# Editing a nanobody against a PrtN family protein

The target was a pyocin activator PrtN family protein from Acinetobacter ursingii.

Target sequence: MNRNEFFQKILIEQFGSPTPLLDEVAKVYYPRLSRPKLLEKARLGKFPFKCFRLGEGQKSPYIVDIFSFAKFLSEKFSDGNSLNTGI

Starting nanobody, numbered sequentially along the chain: QVQLAETGGGLVQPGGARTLSCAASESVSSFFAMGWYRQAPGKPRELVAEIVNTGDTFYGDSLKGRFTISRDNAANTVNLQMNNLAPEDTALYYCNALRFTGDGVNAYWGQGTQVTVSS

The predicted pose of the binder on its target:
């Protein structure tokens, strides 16, 4: 199992869906963002994963594309050694 | 500022065992993932083991099941149990931790602890 498949499995198991609500994802990974800031980030496309409104209108909830999230994680972390000059 | 401190390195005979420990200045549960990497002379740094916030673990391909990562929330450490050590395991072992920043991810690294499997 490669790292992308590892992250896909973990995230789908954790949230119970390949397209969970953004609110559910954010409780775990962005616990310090207020809901207004969360929605602002989603509207501006500022998350490292794809997220979409389920329907039309500003009150429709956002969903997260877990595959795009897993891809980001696998790419960011698989060679983090070369990216981390750290200090 | 997050600080990570590795302990448990040193000299070990082939076939021996050793436990590395990584202490964090913040709760180990606050990170998406913590893990161990190693770098031998003349080789690129490689992933040894990683534990994510769900408790799931991932191991580098070359370890052949000899290493086990665990998280101890009470001690606030992430530990690497290494068994049946061989000269190819000689390396500087680094603890790392990963945390989301909204737009991306921050990585934090310890200074490393040397494990030397001597003949």
């Amino acid at each position: 199992m490669n790292r992308n498949e590892f992250f896909q499995k973990i995230l789908i198991e954790q949230f119970g869906s390949p397209t969970p609500l953004l609110d559910e994802v954010a409780k775990v990974y962005y616990p310090r963002l207020s809901r207004p800031k969360l929605l602002e980030k989603a509207r501006l496309g500022k998350f490292p994963f794809k997220c979409f409104r389920l329907g039309e209108g500003q009150k429709s909830p956002y969903i997260v594309d877990i595959f795009s999230f897993a891809k980001f994680l696998s790419e960011k972390f698989s060679d983090g050694n070369s990216l981390n000059t750290g200090i | 500022q997050v600080q990570l401190a590795e302990t448990g390195g040193g000299l070990v005979q082939p076939g021996g065992a050793r436990t590395l420990s990584c202490a964090a200045s913040e709760s180990v549960s606050s990170f998406f993932a913590m893990g161990w990497y190693r770098q031998a002379p003349g080789k690129p740094r490689e992933l040894v083991a990683e534990i994510v916030n769900t408790g799931d673990t991932f191991y580098g391909d070359s370890l052949k099941g000899r290493f086990t990562i665990s998280r101890d929330n009470a001690a606030n450490t992430v530990n690497l149990q290494m068994n049946n050590l061989a000269p190819e395991d000689t390396a500087l072992y680094y603890c790392n931790a990963l945390r989301f920043t909204g737009d991306g991810v921050n990585a934090y690294w310890g200074q490393g602890t040397q494990v030397t499997v001597s003949s």

Nothing here was measured: the structures were computed, and each effect came from comparing one predicted interface with another.

## The three loops and the target's aromatic residues

The first step changed the nanobody's phenylalanine 32 to arginine and leucine 98 to valine. Phe32, in CDR1, lay against the target's Phe7, Tyr29 and Leu73, while Leu98, in CDR3, met its Phe77. Predicted binding was reduced, so the starting design remained the incumbent, our best so far. The variant could not be placed reliably. A charge among hydrophobic residues may have hurt, as may the shorter reach of valine.

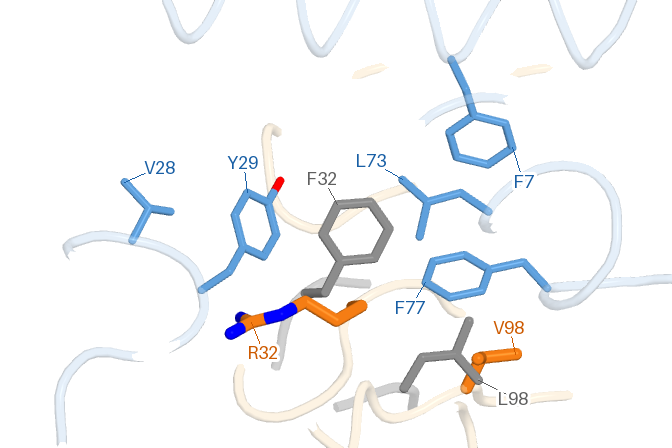
Phenylalanine 32 to arginine and leucine 98 to valine near target Phe7, Tyr29, Leu73 and Phe77, with old side chains gray, new ones orange and target residues blue. Dashes in these pictures mark polar contacts in a single prediction; the text counts only contacts that most of the models share.

Next came aspartate 56 to isoleucine, phenylalanine 100 to proline and aspartate 103 to glycine. Asp56, in CDR2, touched target Phe6 and Ile10, close to the like-charged Glu13. In CDR3, Phe100 contacted target Tyr29, Tyr30, Phe69 and Leu73, and Asp103 formed a salt bridge with target Lys41. The predicted effect was strongly negative, with no trustworthy pose. Removing a ring and a charge while altering the loop's backbone freedom may have been too much together.

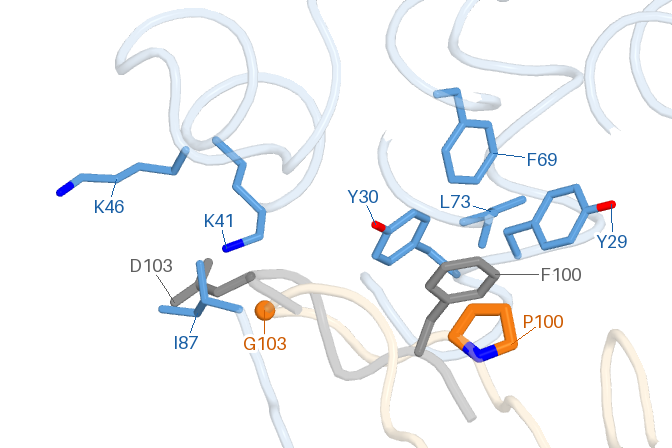
Phenylalanine 100 to proline and aspartate 103 to glycine, with target Tyr29, Tyr30, Lys41, Phe69 and Leu73.

Step three took phenylalanine 58 to leucine, replacing a CDR2 ring that rested on target Asn2, Arg3 and Phe6. Predicted binding improved, and this became the incumbent. Leu58 kept Arg3 and Phe6, and the pose shifted: the nanobody's Val52 reached target Phe7, and its Tyr37 and Asn96 settled against Phe77. The smaller side chain probably let the surrounding surfaces fit better.

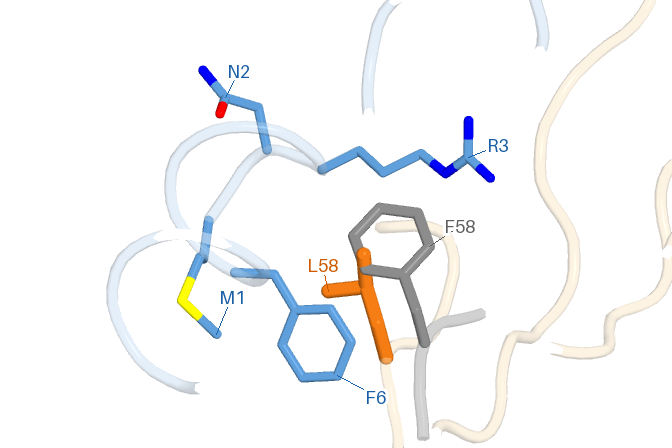
Phenylalanine 58 to leucine beside target Asn2, Arg3 and Phe6.

We then come to phenylalanine 32 to alanine, phenylalanine 100 to isoleucine and asparagine 106 to tyrosine. Both rings touched target Tyr29 and Leu73, while Asn106 only grazed its Lys76. The trio was predicted to impair binding severely, and its placement was uncertain. Shrinking both rings may have hollowed out the interface, though no single edit could be blamed.

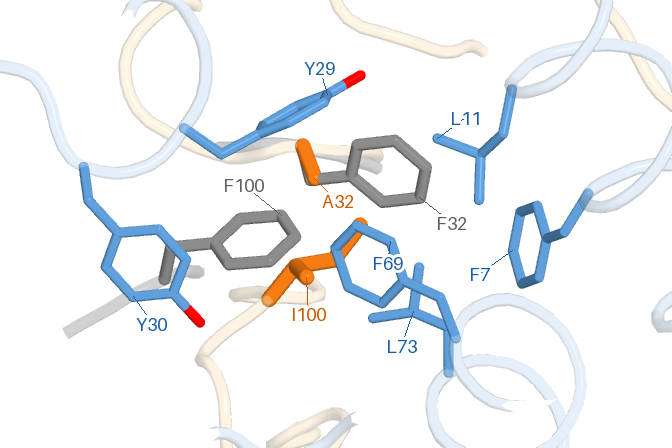
Phenylalanine 100 to isoleucine and phenylalanine 32 to alanine, laid onto the earlier design's pose, with target Phe7, Tyr29, Phe69 and Leu73.

## CDR2 and the target's N-terminal helix

Step five paired aspartate 56 to valine with glycine 104 to asparagine. Asp56 lay on target Phe6 and Ile10, and Gly104 brushed its Tyr30. Predicted binding was reduced. Val56 kept only Ile10, and Asn104 skimmed target Phe72. As the pose shifted, the nanobody's Val52, Leu58 and Phe100 let go of Phe7, Arg3 and Leu73 respectively, losses that apparently outweighed some new CDR3 contacts.

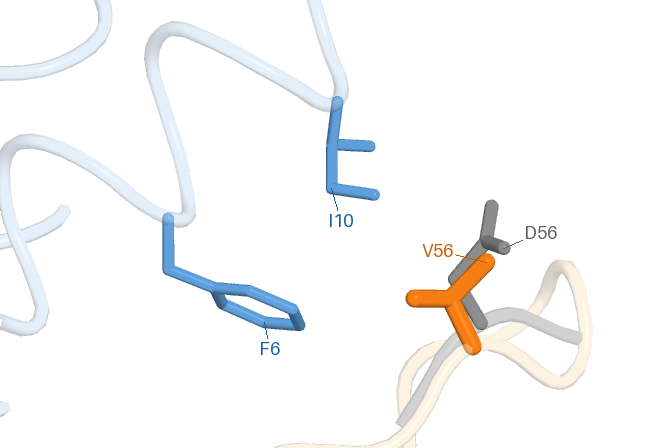
Aspartate 56 to valine near target Phe6 and Ile10.

The same contact with Phe6 and Ile10 was then edited alone, aspartate 56 to tyrosine. Predicted binding was essentially unchanged, and the incumbent stayed. Tyr56 leaned on target Ile10 and Glu13, but in a different pose, so this said little about how a ring would suit the original arrangement.

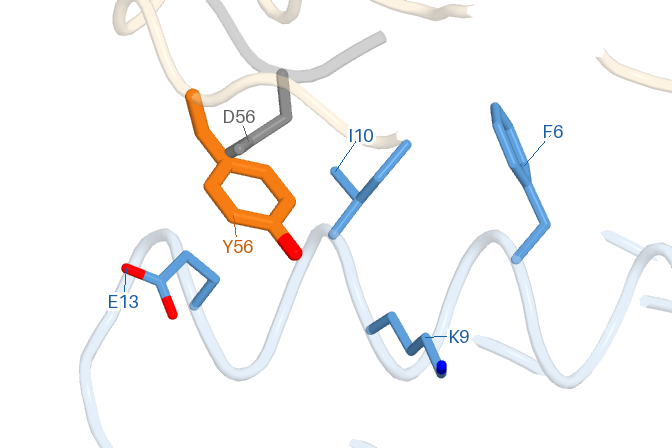
Aspartate 56 to tyrosine with target Phe6, Lys9, Ile10 and Glu13.

Step seven changed leucine 58 to glutamine, where the leucine had covered target Arg3 and Phe6. The predicted effect was negative. Gln58 retained only Phe6, suggesting that a polar amide served less well against the nonpolar stem of the arginine.

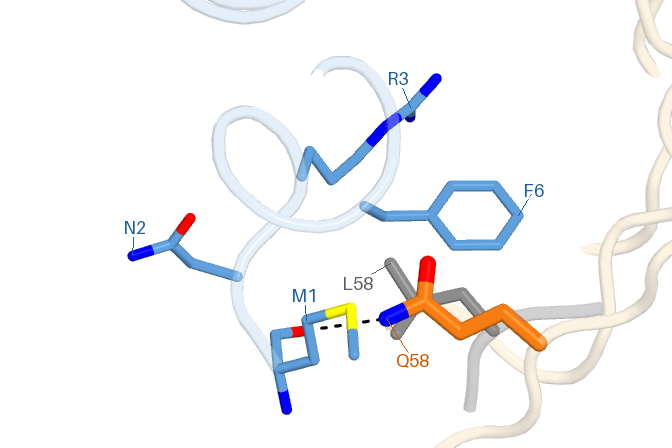
Leucine 58 to glutamine beside target Arg3 and Phe6.

The following step combined glutamate 50 to tyrosine, asparagine 53 to isoleucine and leucine 58 to aspartate. Glu50 had a salt bridge to target Arg3 and touched Phe7, Asn53 hardly met Tyr29, and Leu58 lay on Arg3 and Phe6. These edits were predicted to impair binding. Asp58 took over the salt bridge, Tyr50 hydrogen-bonded to Arg3 amid the target's phenylalanines, and Ile53 reached Tyr29. But the pose moved and the nanobody's Val52 lost Phe6 and Phe7, perhaps costing more than was gained.

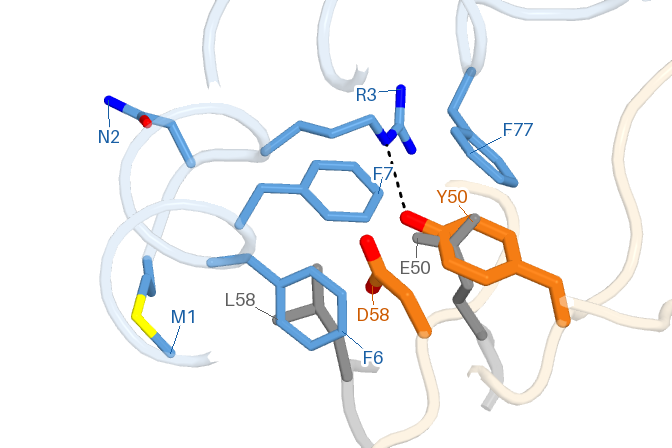
Glutamate 50 to tyrosine and leucine 58 to aspartate, with target Arg3, Phe6, Phe7 and Phe77.

## Around the target's Tyr29 and Leu73

Step nine brought phenylalanine 32 to leucine, asparagine 53 to tryptophan and phenylalanine 100 to leucine. Both rings contacted target Tyr29 and Leu73, with Phe32 also on Phe7 and Phe100 on Phe69; Asn53 sat at the edge of Tyr29. Predicted binding was reduced. Trp53 reached target Gln14 and Tyr29, but Leu32 held only Leu73, which Leu100 gave up while gaining Tyr30. Thinner packing in this patch was a plausible cause.

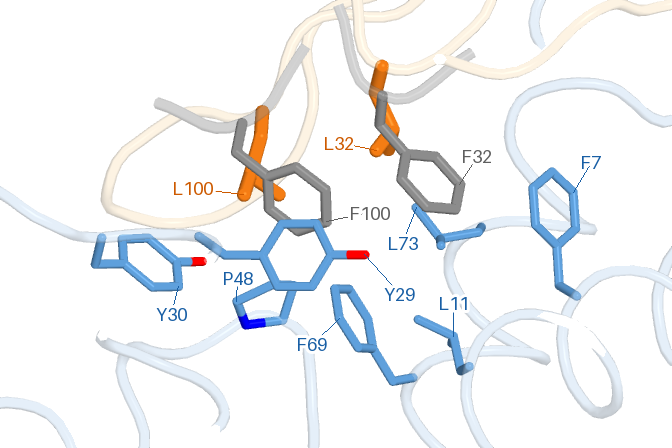
Phenylalanines 100 and 32 to leucine among target Phe7, Tyr29, Tyr30, Phe69 and Leu73.

Then came valine 105 to alanine. This CDR3 valine touched target Phe72 and Leu73 and made a backbone hydrogen bond with Lys76. Predicted binding improved greatly, giving a new incumbent. Ala105 kept Phe72 and the hydrogen bond, while the nanobody's Leu98 now met Leu73 and its Asp103 lay against Lys41. The branched valine had probably crowded the loop.

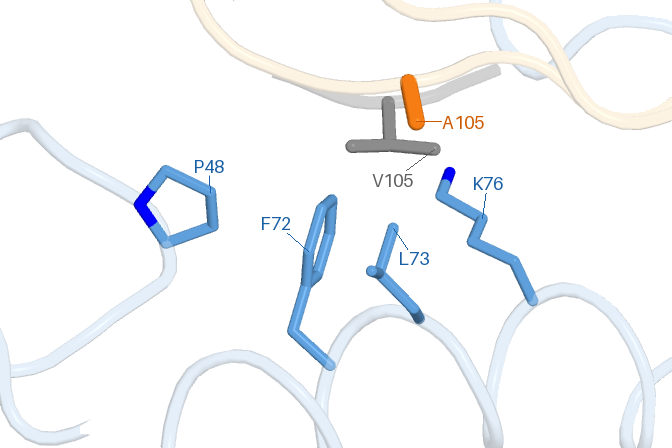
Valine 105 to alanine near target Phe72, Leu73 and Lys76.

Step eleven changed asparagine 53 to leucine, at a position that only glanced off target Tyr29. The predicted effect was about neutral, and the edit was not kept. Leu53 did settle on the ring, but that extra contact seemed to be worth little.

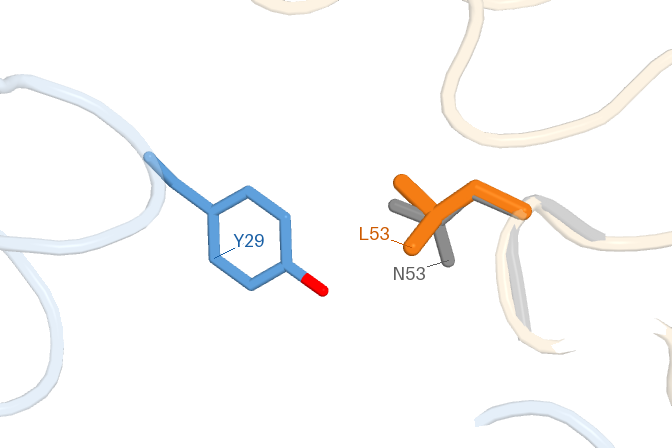
Asparagine 53 to leucine beside target Tyr29.

Another edit at that light contact with Tyr29 was asparagine 53 to aspartate. It was predicted to impair binding sharply. Asp53 formed a hydrogen bond to Tyr29, so the contacts did not explain the drop.

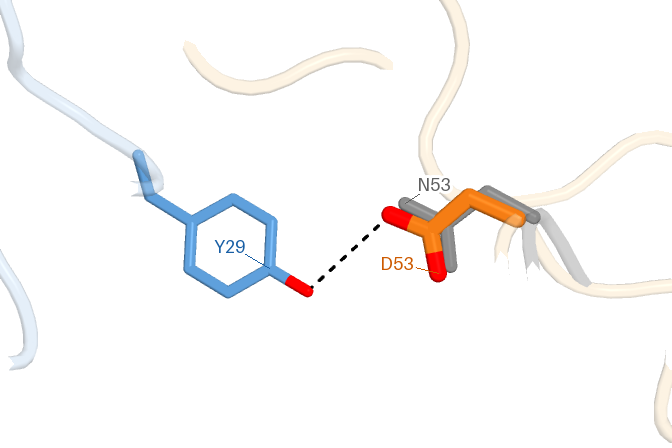
Asparagine 53 to aspartate beside target Tyr29.

## The outer contacts of CDR3 and CDR2

Step thirteen joined asparagine 53 to aspartate with glycine 102 to isoleucine and alanine 107 to leucine. All three old residues made only faint contact with the target: Asn53 with Tyr29, Gly102 with Tyr30 and Leu33, and Ala107 with Lys76. The predicted effect was positive, and all three edits entered the incumbent. Asp53 again bonded to Tyr29, Ile102 covered target Arg32 and Leu33, and Leu107 covered Lys76 and Phe77, although the nanobody's Glu50 lost its salt bridge. Since Asp53 alone had fared badly, the added CDR3 packing was the likelier source of the gain.

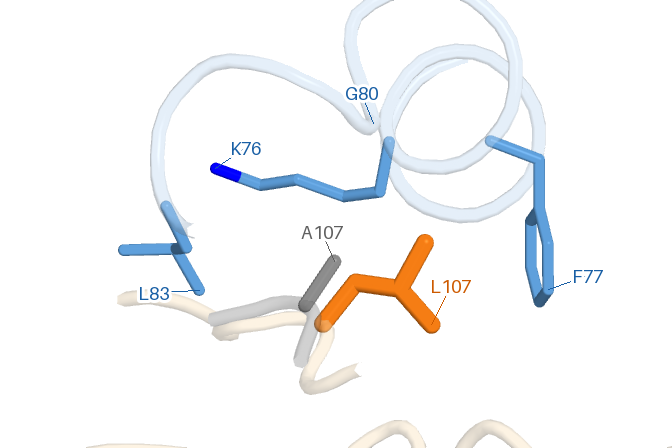
Alanine 107 to leucine with target Lys76, Phe77, Gly80 and Leu83.

Next was aspartate 56 to asparagine. The aspartate sat on target Phe6 and Ile10, near the negative Glu13. Predicted binding was reduced. Asn56 kept both contacts and Glu50 regained its salt bridge, but the nanobody's Tyr37, Val52 and Phe100 lost Phe77, Phe7 and Tyr30 respectively. Those losses may have outweighed any relief from repulsion.

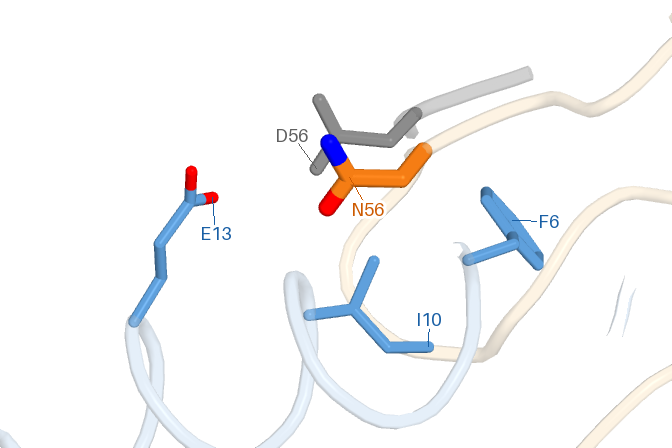
Aspartate 56 to asparagine near target Phe6, Ile10 and Glu13.

Step fifteen made three edits: alanine 33 to arginine, threonine 101 to valine and aspartate 103 to tryptophan. Ala33 grazed target Phe7, Thr101 brushed its Tyr29, Tyr30 and Arg32, and Asp103 paired with its Lys41. The predicted effect was heavily negative, and no dependable pose emerged. The broken salt bridge and the added bulk were both possible causes.

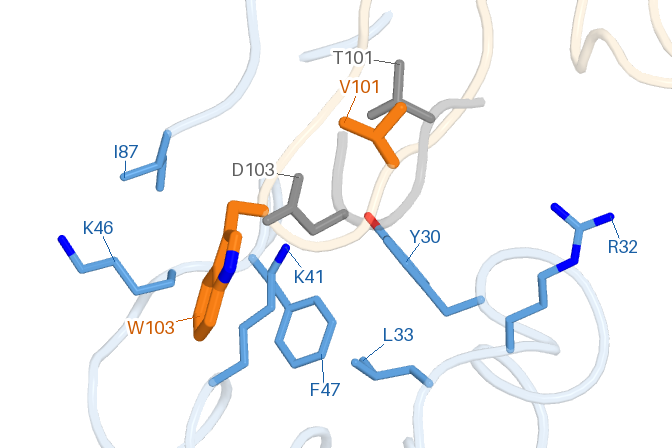
Aspartate 103 to tryptophan and threonine 101 to valine, with target Tyr30, Arg32, Leu33 and Lys41.

Threonine 101 to leucine followed, on its own, at the same loose contact with Tyr29, Tyr30 and Arg32. Predicted binding was much reduced. Leu101 merely skimmed Tyr30, and its neighbor Ile102 lost target Arg32. The threonine may have helped shape the loop, but the contacts gave only a partial explanation.

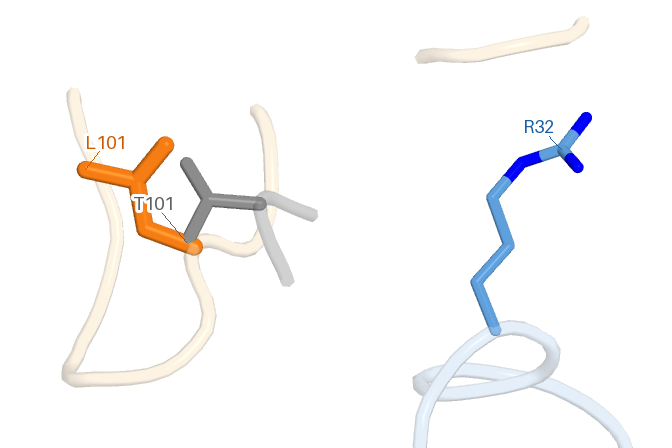
Threonine 101 to leucine near target Arg32.

Step seventeen changed leucine 58 to phenylalanine, the starting residue. The leucine now touched target Met1, Arg3 and Phe6. This edit was predicted to impair binding substantially. Phe58 traded Met1 for Asn2, and although Glu50 recovered its salt bridge, both it and the framework's Tyr37 came away from target Phe77. As in step three, the ring seemed to hinder the fit nearby.

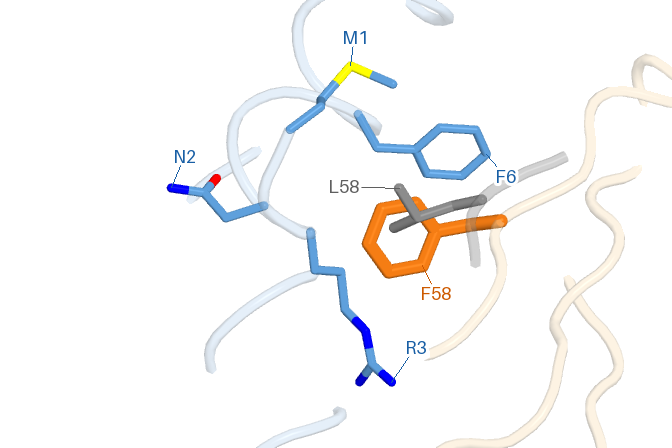
Leucine 58 to phenylalanine with target Met1, Asn2, Arg3 and Phe6.

Step eighteen paired leucine 58 to methionine with phenylalanine 100 to isoleucine. Leu58 lay on target Met1, Arg3 and Phe6, and Phe100 on its Tyr29, Tyr30, Phe69 and Leu73. Predicted binding improved, and both edits were kept. Met58 held Arg3 and Phe6, and Ile100 preserved all the ring's partners. The nanobody's Glu50 regained Arg3 and Phe7, and its Thr54 met Gln14. Slimmer side chains may have eased the fit, though neither edit was tested alone. Ile100 had also appeared in step four, but among different edits, including the removal of Phe32.

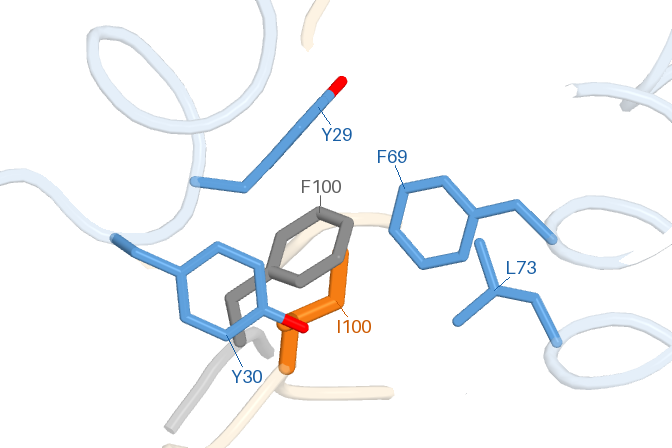
Phenylalanine 100 to isoleucine among target Tyr29, Tyr30, Phe69 and Leu73.

## The whole interface

That design was the best overall, with a confidently modelled interface and predicted binding greatly improved over the start. It carried Asp53, Met58, Ile100, Ile102, Ala105 and Leu107.

Its sequence was: QVQLAETGGGLVQPGGARTLSCAASESVSSFFAMGWYRQAPGKPRELVAEIVDTGDTMYGDSLKGRFTISRDNAANTVNLQMNNLAPEDTALYYCNALRITIDGANLYWGQGTQVTVSS

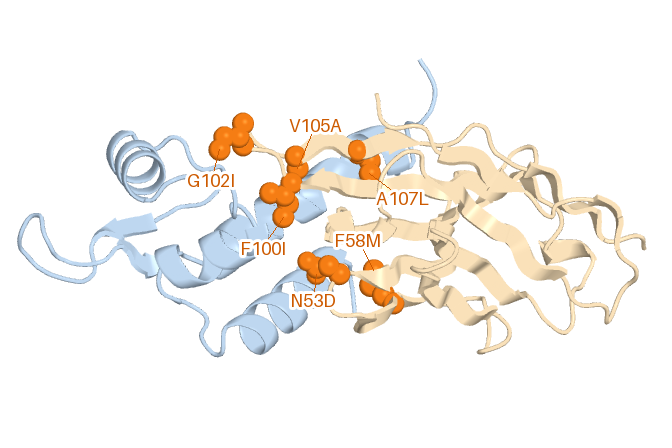
The final complex, with the target pale blue, the nanobody pale orange and side chains that differ from the start as orange spheres.

So what did this target want? The predictions favored hydrophobic cover for its Phe6, Phe7, Ile10, Tyr29, Leu73 and Phe77, supplied by the nanobody's Phe32, Tyr37, Val52, Leu98 and Ile100. They favored a flexible, nonaromatic hydrophobic residue at nanobody position 58, a small one at 105 and, as a pair, larger aliphatic ones at 102 and 107. Acidic Glu50 and Asp103 complemented the target's Arg3 and Lys41, although restoring the Arg3 salt bridge did not guarantee a gain.

The predictions argued against phenylalanine or a polar residue at 58, leucine at 101, asparagine at 56 and aspartate at 53 on its own. Every variant lacking Phe32 or Asp103 also fared worse, always alongside other edits, so keeping both was the cautious choice.